Shaping a nanobody against a bacterial hemin receptor

The starting design was a nanobody of 115 residues, modelled with its three binding loops (CDR1, CDR2 and CDR3) and part of its framework against a helical face of a bacterial hemin receptor. All structures and binding effects described here were computed, and none is an experimental finding.

The target sequence: MTPQQTELIQQSFAKVVPIADQAAVLFYDRLFEIAPDVKPMFHDADMAEQRRKLMETLGIVVTGLSRLETVLPAASALAKRHVGYGAKDEHYPIVGSALPWTLEKGLSEAWNPELADAWTTAYGTLSGYMISEAHGAQAAE

The starting nanobody: QVQLVESGGALVQPGGSLRLSCAASGFTLSGKVLRWYRQAPGKEREWVAGMMDFAGYISYEDSVKGRFTISRDDARNTVYLQMNSLKPEDTAVYYCNVMDLEEYWGQGTQVTVSS

The predicted pose of the binder on its target:
Amino acid sequence: MTPQQTELIQQSFAKVVPIADQAAVLFYDRLFEIAPDVKPMFHDADMAEQRRKLMETLGIVVTGLSRLETVLPAASALAKRHVGYGAKDEHYPIVGSALPWTLEKGLSEAWNPELADAWTTAYGTLSGYMISEAHGAQAAE
Amino acid sequence: QVQLVESGGALVQPGGSLRLSCAASGFTLSGKVLRWYRQAPGKEREWVAGMMDFAGYISYEDSVKGRFTISRDDARNTVYLQMNSLKPEDTAVYYCNVMDLEEYWGQGTQVTVSS
């Protein structure tokens, strides 16, 4: 990721923050549309809480992109918790499809190919790290 | 050694005010998500207020909007919840919560609103 890509992500996410709950609704609606088989994982979930945590987690990651090594330990803990929730490697690409779609709808006219490339690169980097850490968690007792 | 310690819970009359404090140690509040939750007897814990260090975003549960204010003091590494116009239904144990991709909880402080 380049410094320019980091800045684009941070500036665009700041525009999403005022509509964070609406964006999170769009995200989960899209997620369940493209992957109905993950919906049972949320059967007993408080969806208002899930939407808040989604946007809060994104905010932490986005804020930390400038100093990625400071975010990695927390991202490792996040990956390990998701294993406990039943998350699997194949779920990460599904999120990687739903998230940019959601941002495109939320940012509308502000969305462009350069921004799409930046978000795809950041998510690919984070998801690859989280998958690697999840495998480490399964090996460790 | 991350630790969150709430204080300021008390017995107050309806219409009264209280300020809760949550002192953090072992980390700084910068870059974190700051939250207050509460749990009334026999009920599930519910989110009350949240504050992100990103874009200055602050949000509240509908029943406390206009009455409660979340704030922070970075120099004291402390989160606050100012509670005004208190009602009996605000009676609960109030919990401070801080998230940095890991969640940290305080032990709670009791707020009782009664005549």
């Amino acid at each position: 990721m380049t410094p320019q890509q980091t800045e684009l992500i941070q500036q665009s996410f700041a525009k999403v923050v005022p509509i964070a709950d609406q964006a999170a609704v769009l995200f989960y609606d899209r997620l369940f549309e493209i992957a109905p088989d993950v919906k049972p994982m949320f059967h007993d979930a408080d969806m208002a809480e899930q939407r808040r945590k989604l946007m809060e987690t994104l905010g932490i990651v986005v804020t930390g992109l400038s100093r990625l090594e400071t975010v990695l330990p927390a991202a490792s803990a996040l990956a390990k918790r998701h294993v406990g929730y039943g998350a699997k490697d194949e779920h990460y690409p599904i999120v990687g499809s739903a998230l940019p779609w959601t941002l495109e709808k939320g940012l509308s006219e502000a969305w462009n190919p350069e921004l799409a490339d930046a978000w795809t690169t950041a998510y690919g980097t984070l998801s690859g790290y989280m998958i690697s850490e999840a495998h480490g968690a399964q090996a460790a007792e | 050694q991350v630790q969150l310690v709430e204080s300021g819970g008390a017995l107050v009359q309806p219409g009264g005010s209280l300020r809760l404090s949550c002192a953090a140690s072992g980390f700084t509040l910068s870059g974190k998500v700051l939250r207050w939750y509460r749990q009334a007897p026999g009920k599930e814990r519910e989110w009350v207020a949240g504050m992100m260090d990103f874009a200055g975003y602050i949000s509240y549960e509908d029943s406390v909007k206009g009455r409660f204010t979340i704030s922070r003091d970075d120099a004291r590494n402390t989160v606050y919840l100012q509670m005004n116009s208190l009602k009996p239904e605000d009676t609960a144990v109030y919990y401070c919560n801080v998230m940095d991709l890991e969640e940290y909880w305080g032990q709670g402080t009791q707020v009782t609103v009664s005549s």

Residues are numbered sequentially along each chain, without an antibody numbering scheme. In the middle of the interface, the binder's Val33 and Met99 lay against the target's Glu56 and Ile60. On one side, CDR2 gathered around the target's Val17, while elsewhere CDR3 reached the target's Ala74 and Arg81. From the framework, Tyr37 hydrogen-bonded to the target's Glu49, and Trp47 rested against the target's Arg52. Each mutant was built from the best design so far, called the working design, and compared with it.

The first mutant changed the binder's Val33 to Asp, in CDR1, where the valine touched the target's Glu56 and Ile60. Its predicted affinity for the target decreased sharply. No reliable bound pose emerged, so the reason is an inference, but a negative charge would probably be unwelcome between a glutamate and a greasy isoleucine.

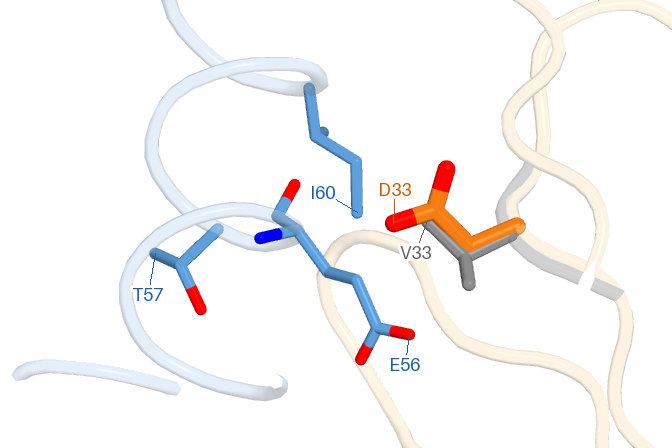
Val33 to Asp laid onto the earlier pose near the target's Glu56 and Ile60, with the old side chain gray, the new one orange and target residues blue. Here and below, any dashes link polar atoms that lie close in one sampled model; the text follows the consensus of the predictions, so the two can differ.

In CDR3, Leu101 to Ala shortened a side chain that nestled against the target's Thr57, Ile60 and Ala74, at a position whose backbone hydrogen-bonded to the target's Arg81. The modelled interface bound far worse, and its geometry was uncertain. Alanine can make the same backbone bond, so the likely loss was the leucine's hydrophobic bulk.

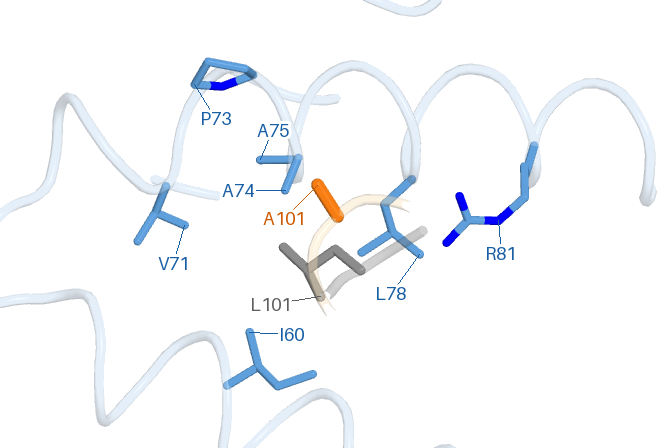
Leu101 to Ala laid onto the earlier pose, with the target's Ile60, Ala74, Leu78 and Arg81.

Arg35, in CDR1, formed a salt bridge with the target's Glu56. After Arg35 to Tyr, the computed affinity was much lower, and the binder could not be placed with confidence. Tyrosine has no positive charge to offer the glutamate, and its rigid ring may also have fitted poorly.

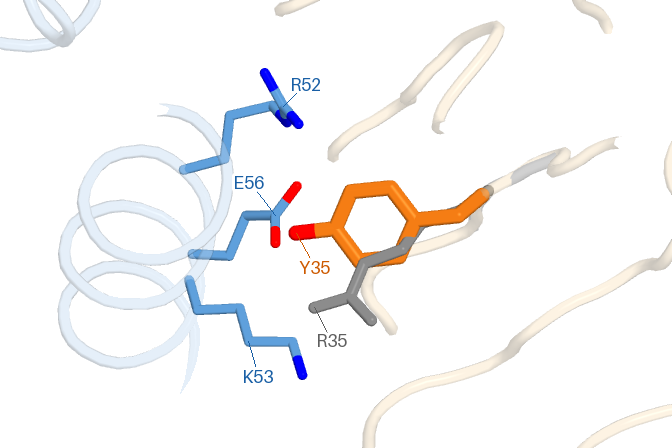
Arg35 to Tyr laid onto the earlier pose, beside the target's Arg52, Lys53 and Glu56.

Tyr57 to Phe removed the hydroxyl from a CDR2 ring that leaned on the target's Val17. This binder was predicted to stick less well than the working design, and its pose was unreliable. The tyrosine had shown no hydrogen bond to the target, so the contacts did not explain the loss.

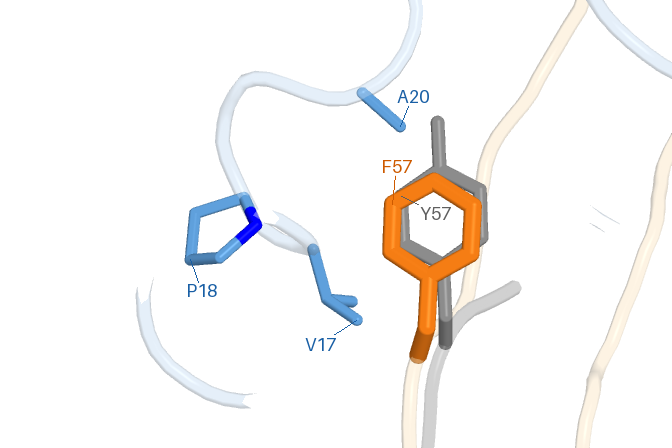
Tyr57 to Phe, near the target's Val17, Pro18 and Ala20.

The next mutant combined Val33 to Pro, Arg35 to Thr and, in CDR3, Glu103 to Gly. On the target, the valine touched Glu56 and Ile60, the arginine paired with Glu56, and the glutamate paired with Lys53 while lying near the like-charged Glu49. Predicted affinity fell far below that of the working design, with no dependable pose. Giving up the salt bridges was a plausible cause, as was proline's constraint on the backbone, but the changes could not be judged separately.

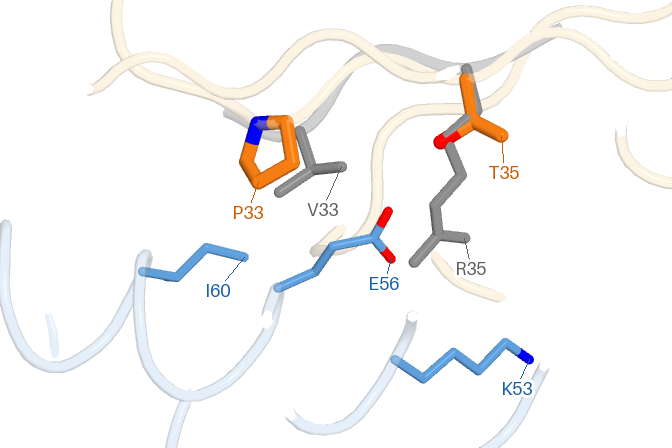
Val33 to Pro and Arg35 to Thr laid onto the earlier pose, with the target's Lys53, Glu56 and Ile60.

Tyr57 to Trp enlarged the CDR2 ring beside the target's Val17. The change was expected to leave the binder better able to bind. Tryptophan kept Val17 and also reached the target's Phe13, Ala20, Met55 and Glu56, while the binder's Met52 gained contact with the target's Gly59 and Ile60. The broader ring probably covered a largely hydrophobic patch that tyrosine and phenylalanine were too small to span. This mutant became the working design.

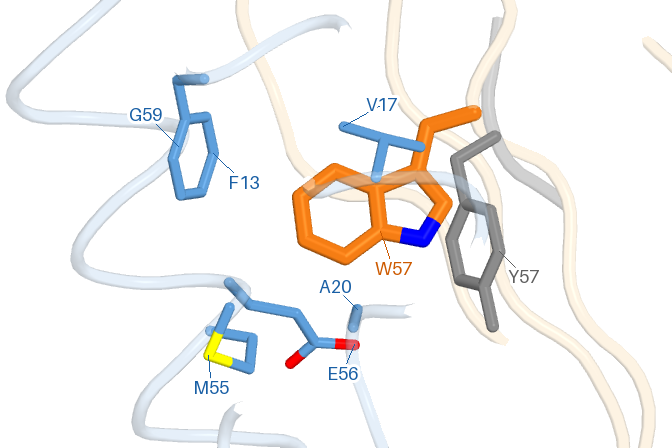
Tyr57 to Trp, among the target's Phe13, Val17, Ala20, Met55 and Glu56.

Met99, in CDR3, now only grazed the target's Glu56, Thr57 and Ile60. With Met99 to Asn, predicted affinity increased. The asparagine hydrogen-bonded to Glu56, and new contacts appeared from the binder's Met52 to the target's Thr63 and from the binder's Glu102 to the target's Ala77. A defined polar bond seemed to be worth more than a loosely placed methionine. Asn99 joined Trp57 in the working design.

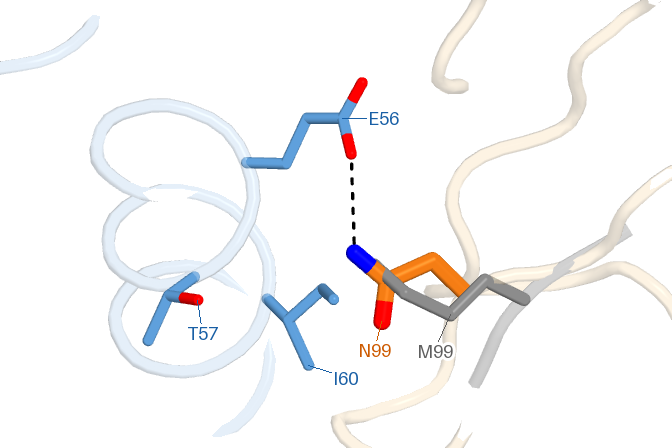
Met99 to Asn, with the target's Glu56, Thr57 and Ile60.

Arg35 to Gln put a neutral amide in place of the binder's salt bridge partner for the target's Glu56. This interface was computed to bind much worse, and no convincing pose was found. Glutamine is flexible and can donate hydrogen bonds, so its poor showing, together with that of tyrosine, suggested that arginine's charge and reach mattered.

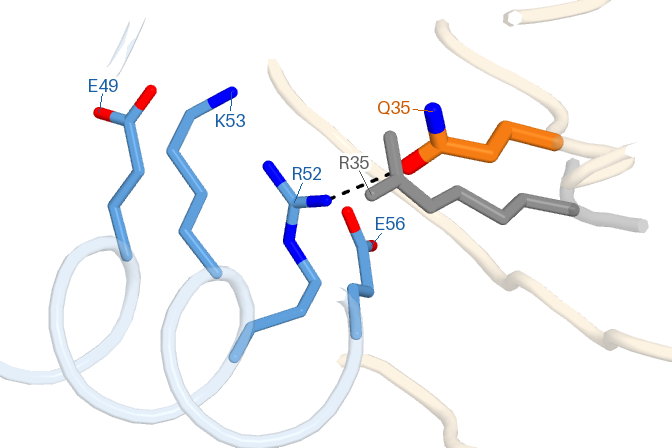
Arg35 to Gln, near the target's Glu49, Arg52, Lys53 and Glu56.

Another mutant carried Gly31 to Leu and Val33 to Arg in CDR1, with Glu102 to Trp in CDR3. On the target, the glycine brushed Ile60 and Thr63, the valine met Glu56 and Ile60, and the glutamate touched Ala77. After these changes, predicted affinity was far lower and the binding position was unclear. Each added bulk, so crowding was possible, though no single change could be blamed.

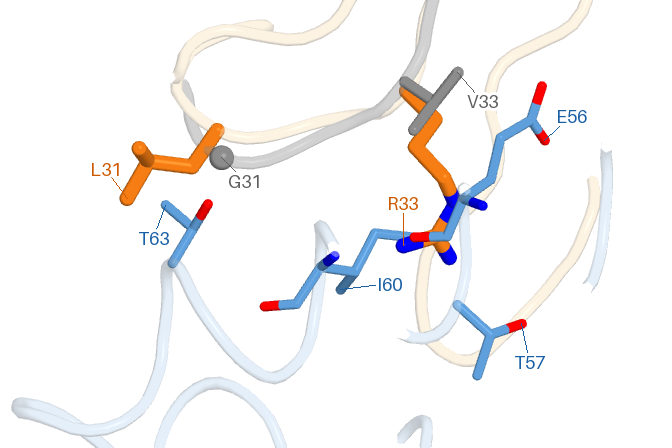
Gly31 to Leu and Val33 to Arg laid onto the earlier pose, with the target's Glu56, Ile60 and Thr63.

Val33 to His placed a polar ring where the binder's valine met the target's Glu56 and Ile60. This binder was expected to stick far less well than the working design, and it had no trustworthy pose. With these neighbors, histidine may have given up valine's hydrophobic contact with Ile60 without anything making up for it.

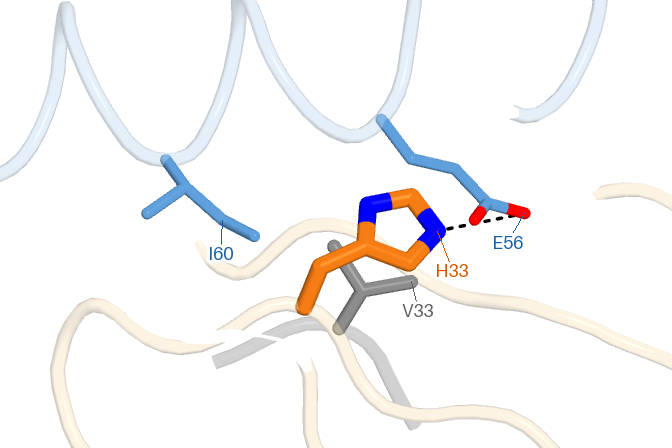
Val33 to His, beside the target's Glu56 and Ile60.

Val33 to Gln and Arg35 to Leu were then combined with Phe54 to Val. The first two positions both met the target's Glu56, while Phe54, in CDR2, lay among the target's Gln10, Phe13, Ala14, Val17 and Val62. Computed affinity dropped steeply relative to the working design, and the pose was uncertain. Losing Arg35 might have been enough, so the result said little about the smaller side chain at position 54.

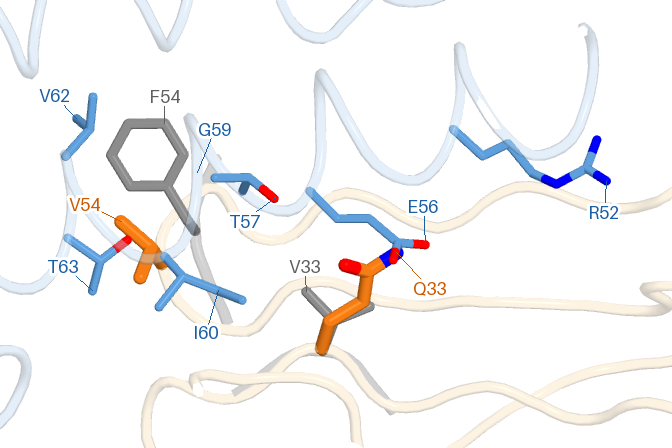
Phe54 to Val and Val33 to Gln laid onto the earlier pose, with the target's Glu56, Ile60 and Val62.

Leu101 to Ile moved the branch point of a CDR3 side chain that touched the target's Thr57, Ile60, Ala74 and Ala75, with its backbone bonded to the target's Arg81. The change was predicted to leave the binder less able to bind. Isoleucine kept Thr57, Ile60 and Ala74 but lost Ala75 and the hydrogen bond. Branching next to the backbone probably shifted the loop, suggesting that shape mattered here as well as size.

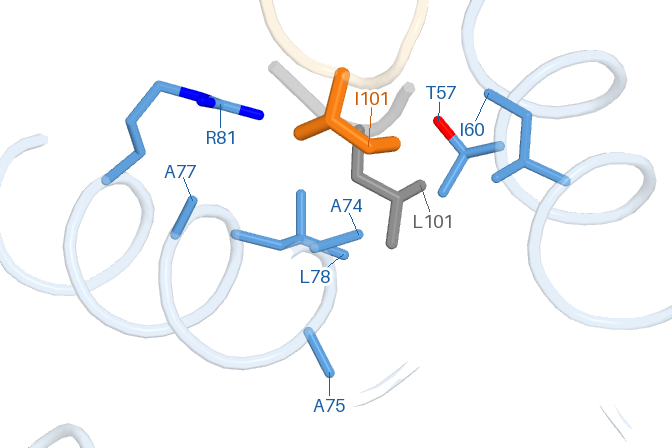
Leu101 to Ile, with the target's Thr57, Ile60, Ala74, Ala75 and Arg81.

Phe54 to Ala, Asp100 to Thr and Glu103 to Gly came together. The binder's phenylalanine occupied the patch around the target's Phe13 and Val17, its aspartate skimmed the target's Ile60 and Ala74, and its glutamate paired with the target's Lys53. Predicted affinity decreased greatly, leaving no credible pose. The missing ring and the missing salt bridge were both reasonable suspects.

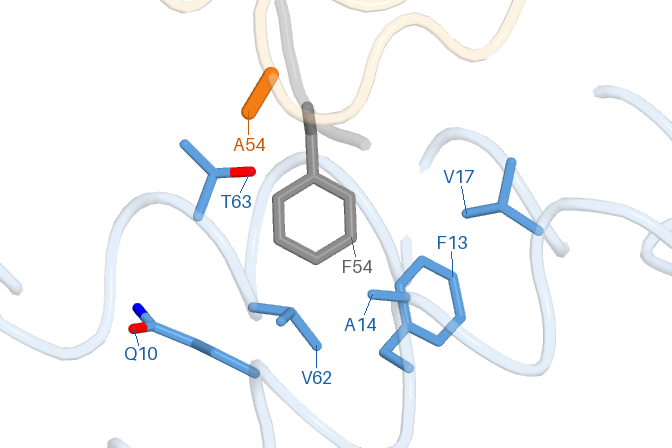
Phe54 to Ala laid onto the earlier pose, among the target's Gln10, Phe13, Ala14, Val17 and Val62.

The next mutant brought together Gly31 to Asp, Val33 to His and Asn99 to Trp. On the target, the glycine lightly touched Ile60 and Thr63, the valine rested against Glu56 and Ile60, and the asparagine bonded to Glu56. The interface was predicted to bind better, and all three changes entered the working design.

Asp31 formed a salt bridge with Arg67, in a loop of the target, and His33 touched Glu56. Trp99 spread across the target's Lys53, Glu56 and Ile60 and hydrogen-bonded to its Thr57. The binder's Phe54 traded the target's Val62 for Thr63, and the binder's Arg35 came near the like-charged Lys53. Histidine had fared badly alone, so its effect evidently depended on its neighbors. Perhaps tryptophan supplied the contact with Ile60 that histidine lacked, but the gain could be credited only to the set.

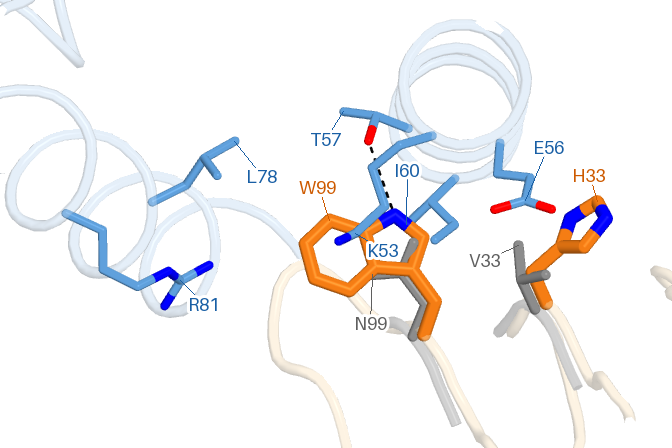
Asn99 to Trp and Val33 to His, with the target's Lys53, Glu56, Thr57 and Ile60.

Asp31 to Gly, Met52 to Tyr and Trp99 to Ala followed. On the target, the aspartate paired with Arg67, the CDR2 methionine lay along Gly59, Ile60 and Thr63, and the tryptophan covered the stretch from Lys53 to Ile60. Afterward, the expected affinity was much lower, with no well-defined pose. His33 had lost both of its new companions, which fitted the idea that it needed support, although a tyrosine crowding the target's helix could also have been responsible.

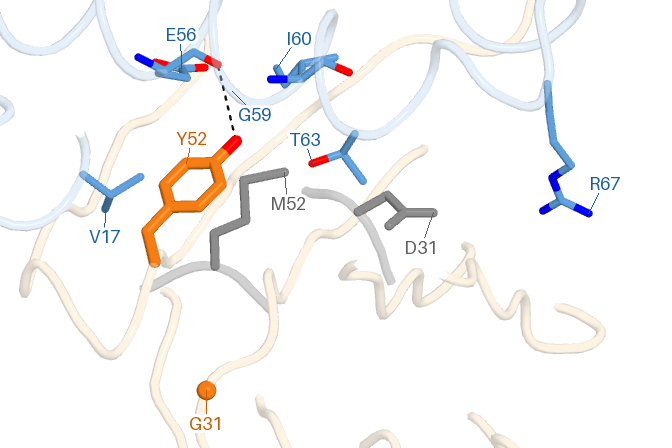
Met52 to Tyr and Asp31 to Gly, with the target's Gly59, Ile60, Thr63 and Arg67.

Glu103 to Ser removed a CDR3 charge that paired with the target's Lys53 but also sat near the target's Glu49. This binder was predicted to stick far less well than the working design, and it could not be positioned reliably. The attraction to Lys53 apparently outweighed any repulsion from Glu49.

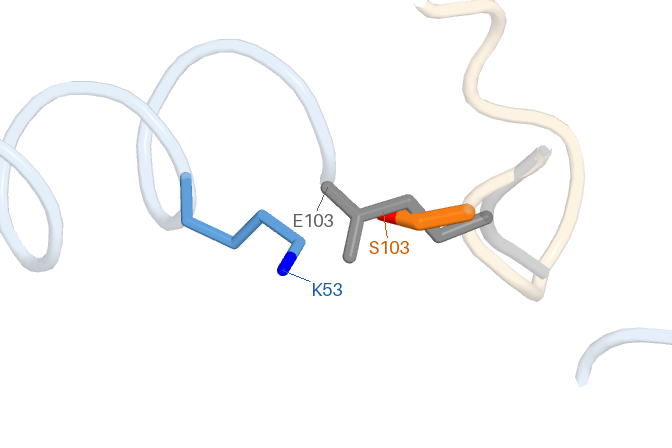
Glu103 to Ser laid onto the earlier pose, beside the target's Lys53.

The best design overall therefore carried Gly31 to Asp, Val33 to His, Tyr57 to Trp and Met99 to Trp, the last by way of asparagine. It was predicted to bind far better than the starting nanobody, with a confidently modelled interface.

Its sequence: QVQLVESGGALVQPGGSLRLSCAASGFTLSDKHLRWYRQAPGKEREWVAGMMDFAGWISYEDSVKGRFTISRDDARNTVYLQMNSLKPEDTAVYYCNVWDLEEYWGQGTQVTVSS

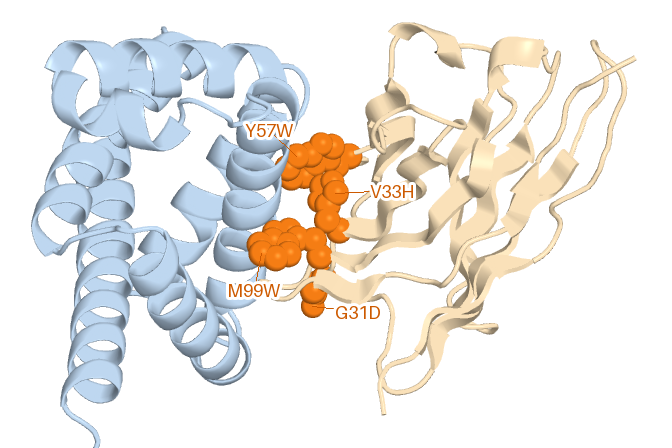
The whole final complex, with the target pale blue, the binder pale orange and the side chains that differ from the start as orange spheres.

For this target, the predictions favored hydrophobic packing flanked by matched charges. The clearest preferences on the binder were for Arg35 opposite the target's Glu56, Glu103 opposite its Lys53, a broad Trp57 over its Phe13, Val17 and Met55, and Leu101 between its Ile60 and Ala74 with the backbone bonded to Arg81. Asp31, His33 and Trp99 were favored as a group, adding an acid for the target's Arg67 and a large ring able to hydrogen-bond to its Thr57. The binder's Met52 and Phe54 supplied further hydrophobic contact, though neither was changed alone, and its framework residues Tyr37 and Trp47 stayed in the interface untested.

The predictions argued against neutralizing positions 35 or 103, using a smaller ring at 57, shortening Leu101 or moving its branch point, and replacing Val33 with aspartate or with histidine on its own.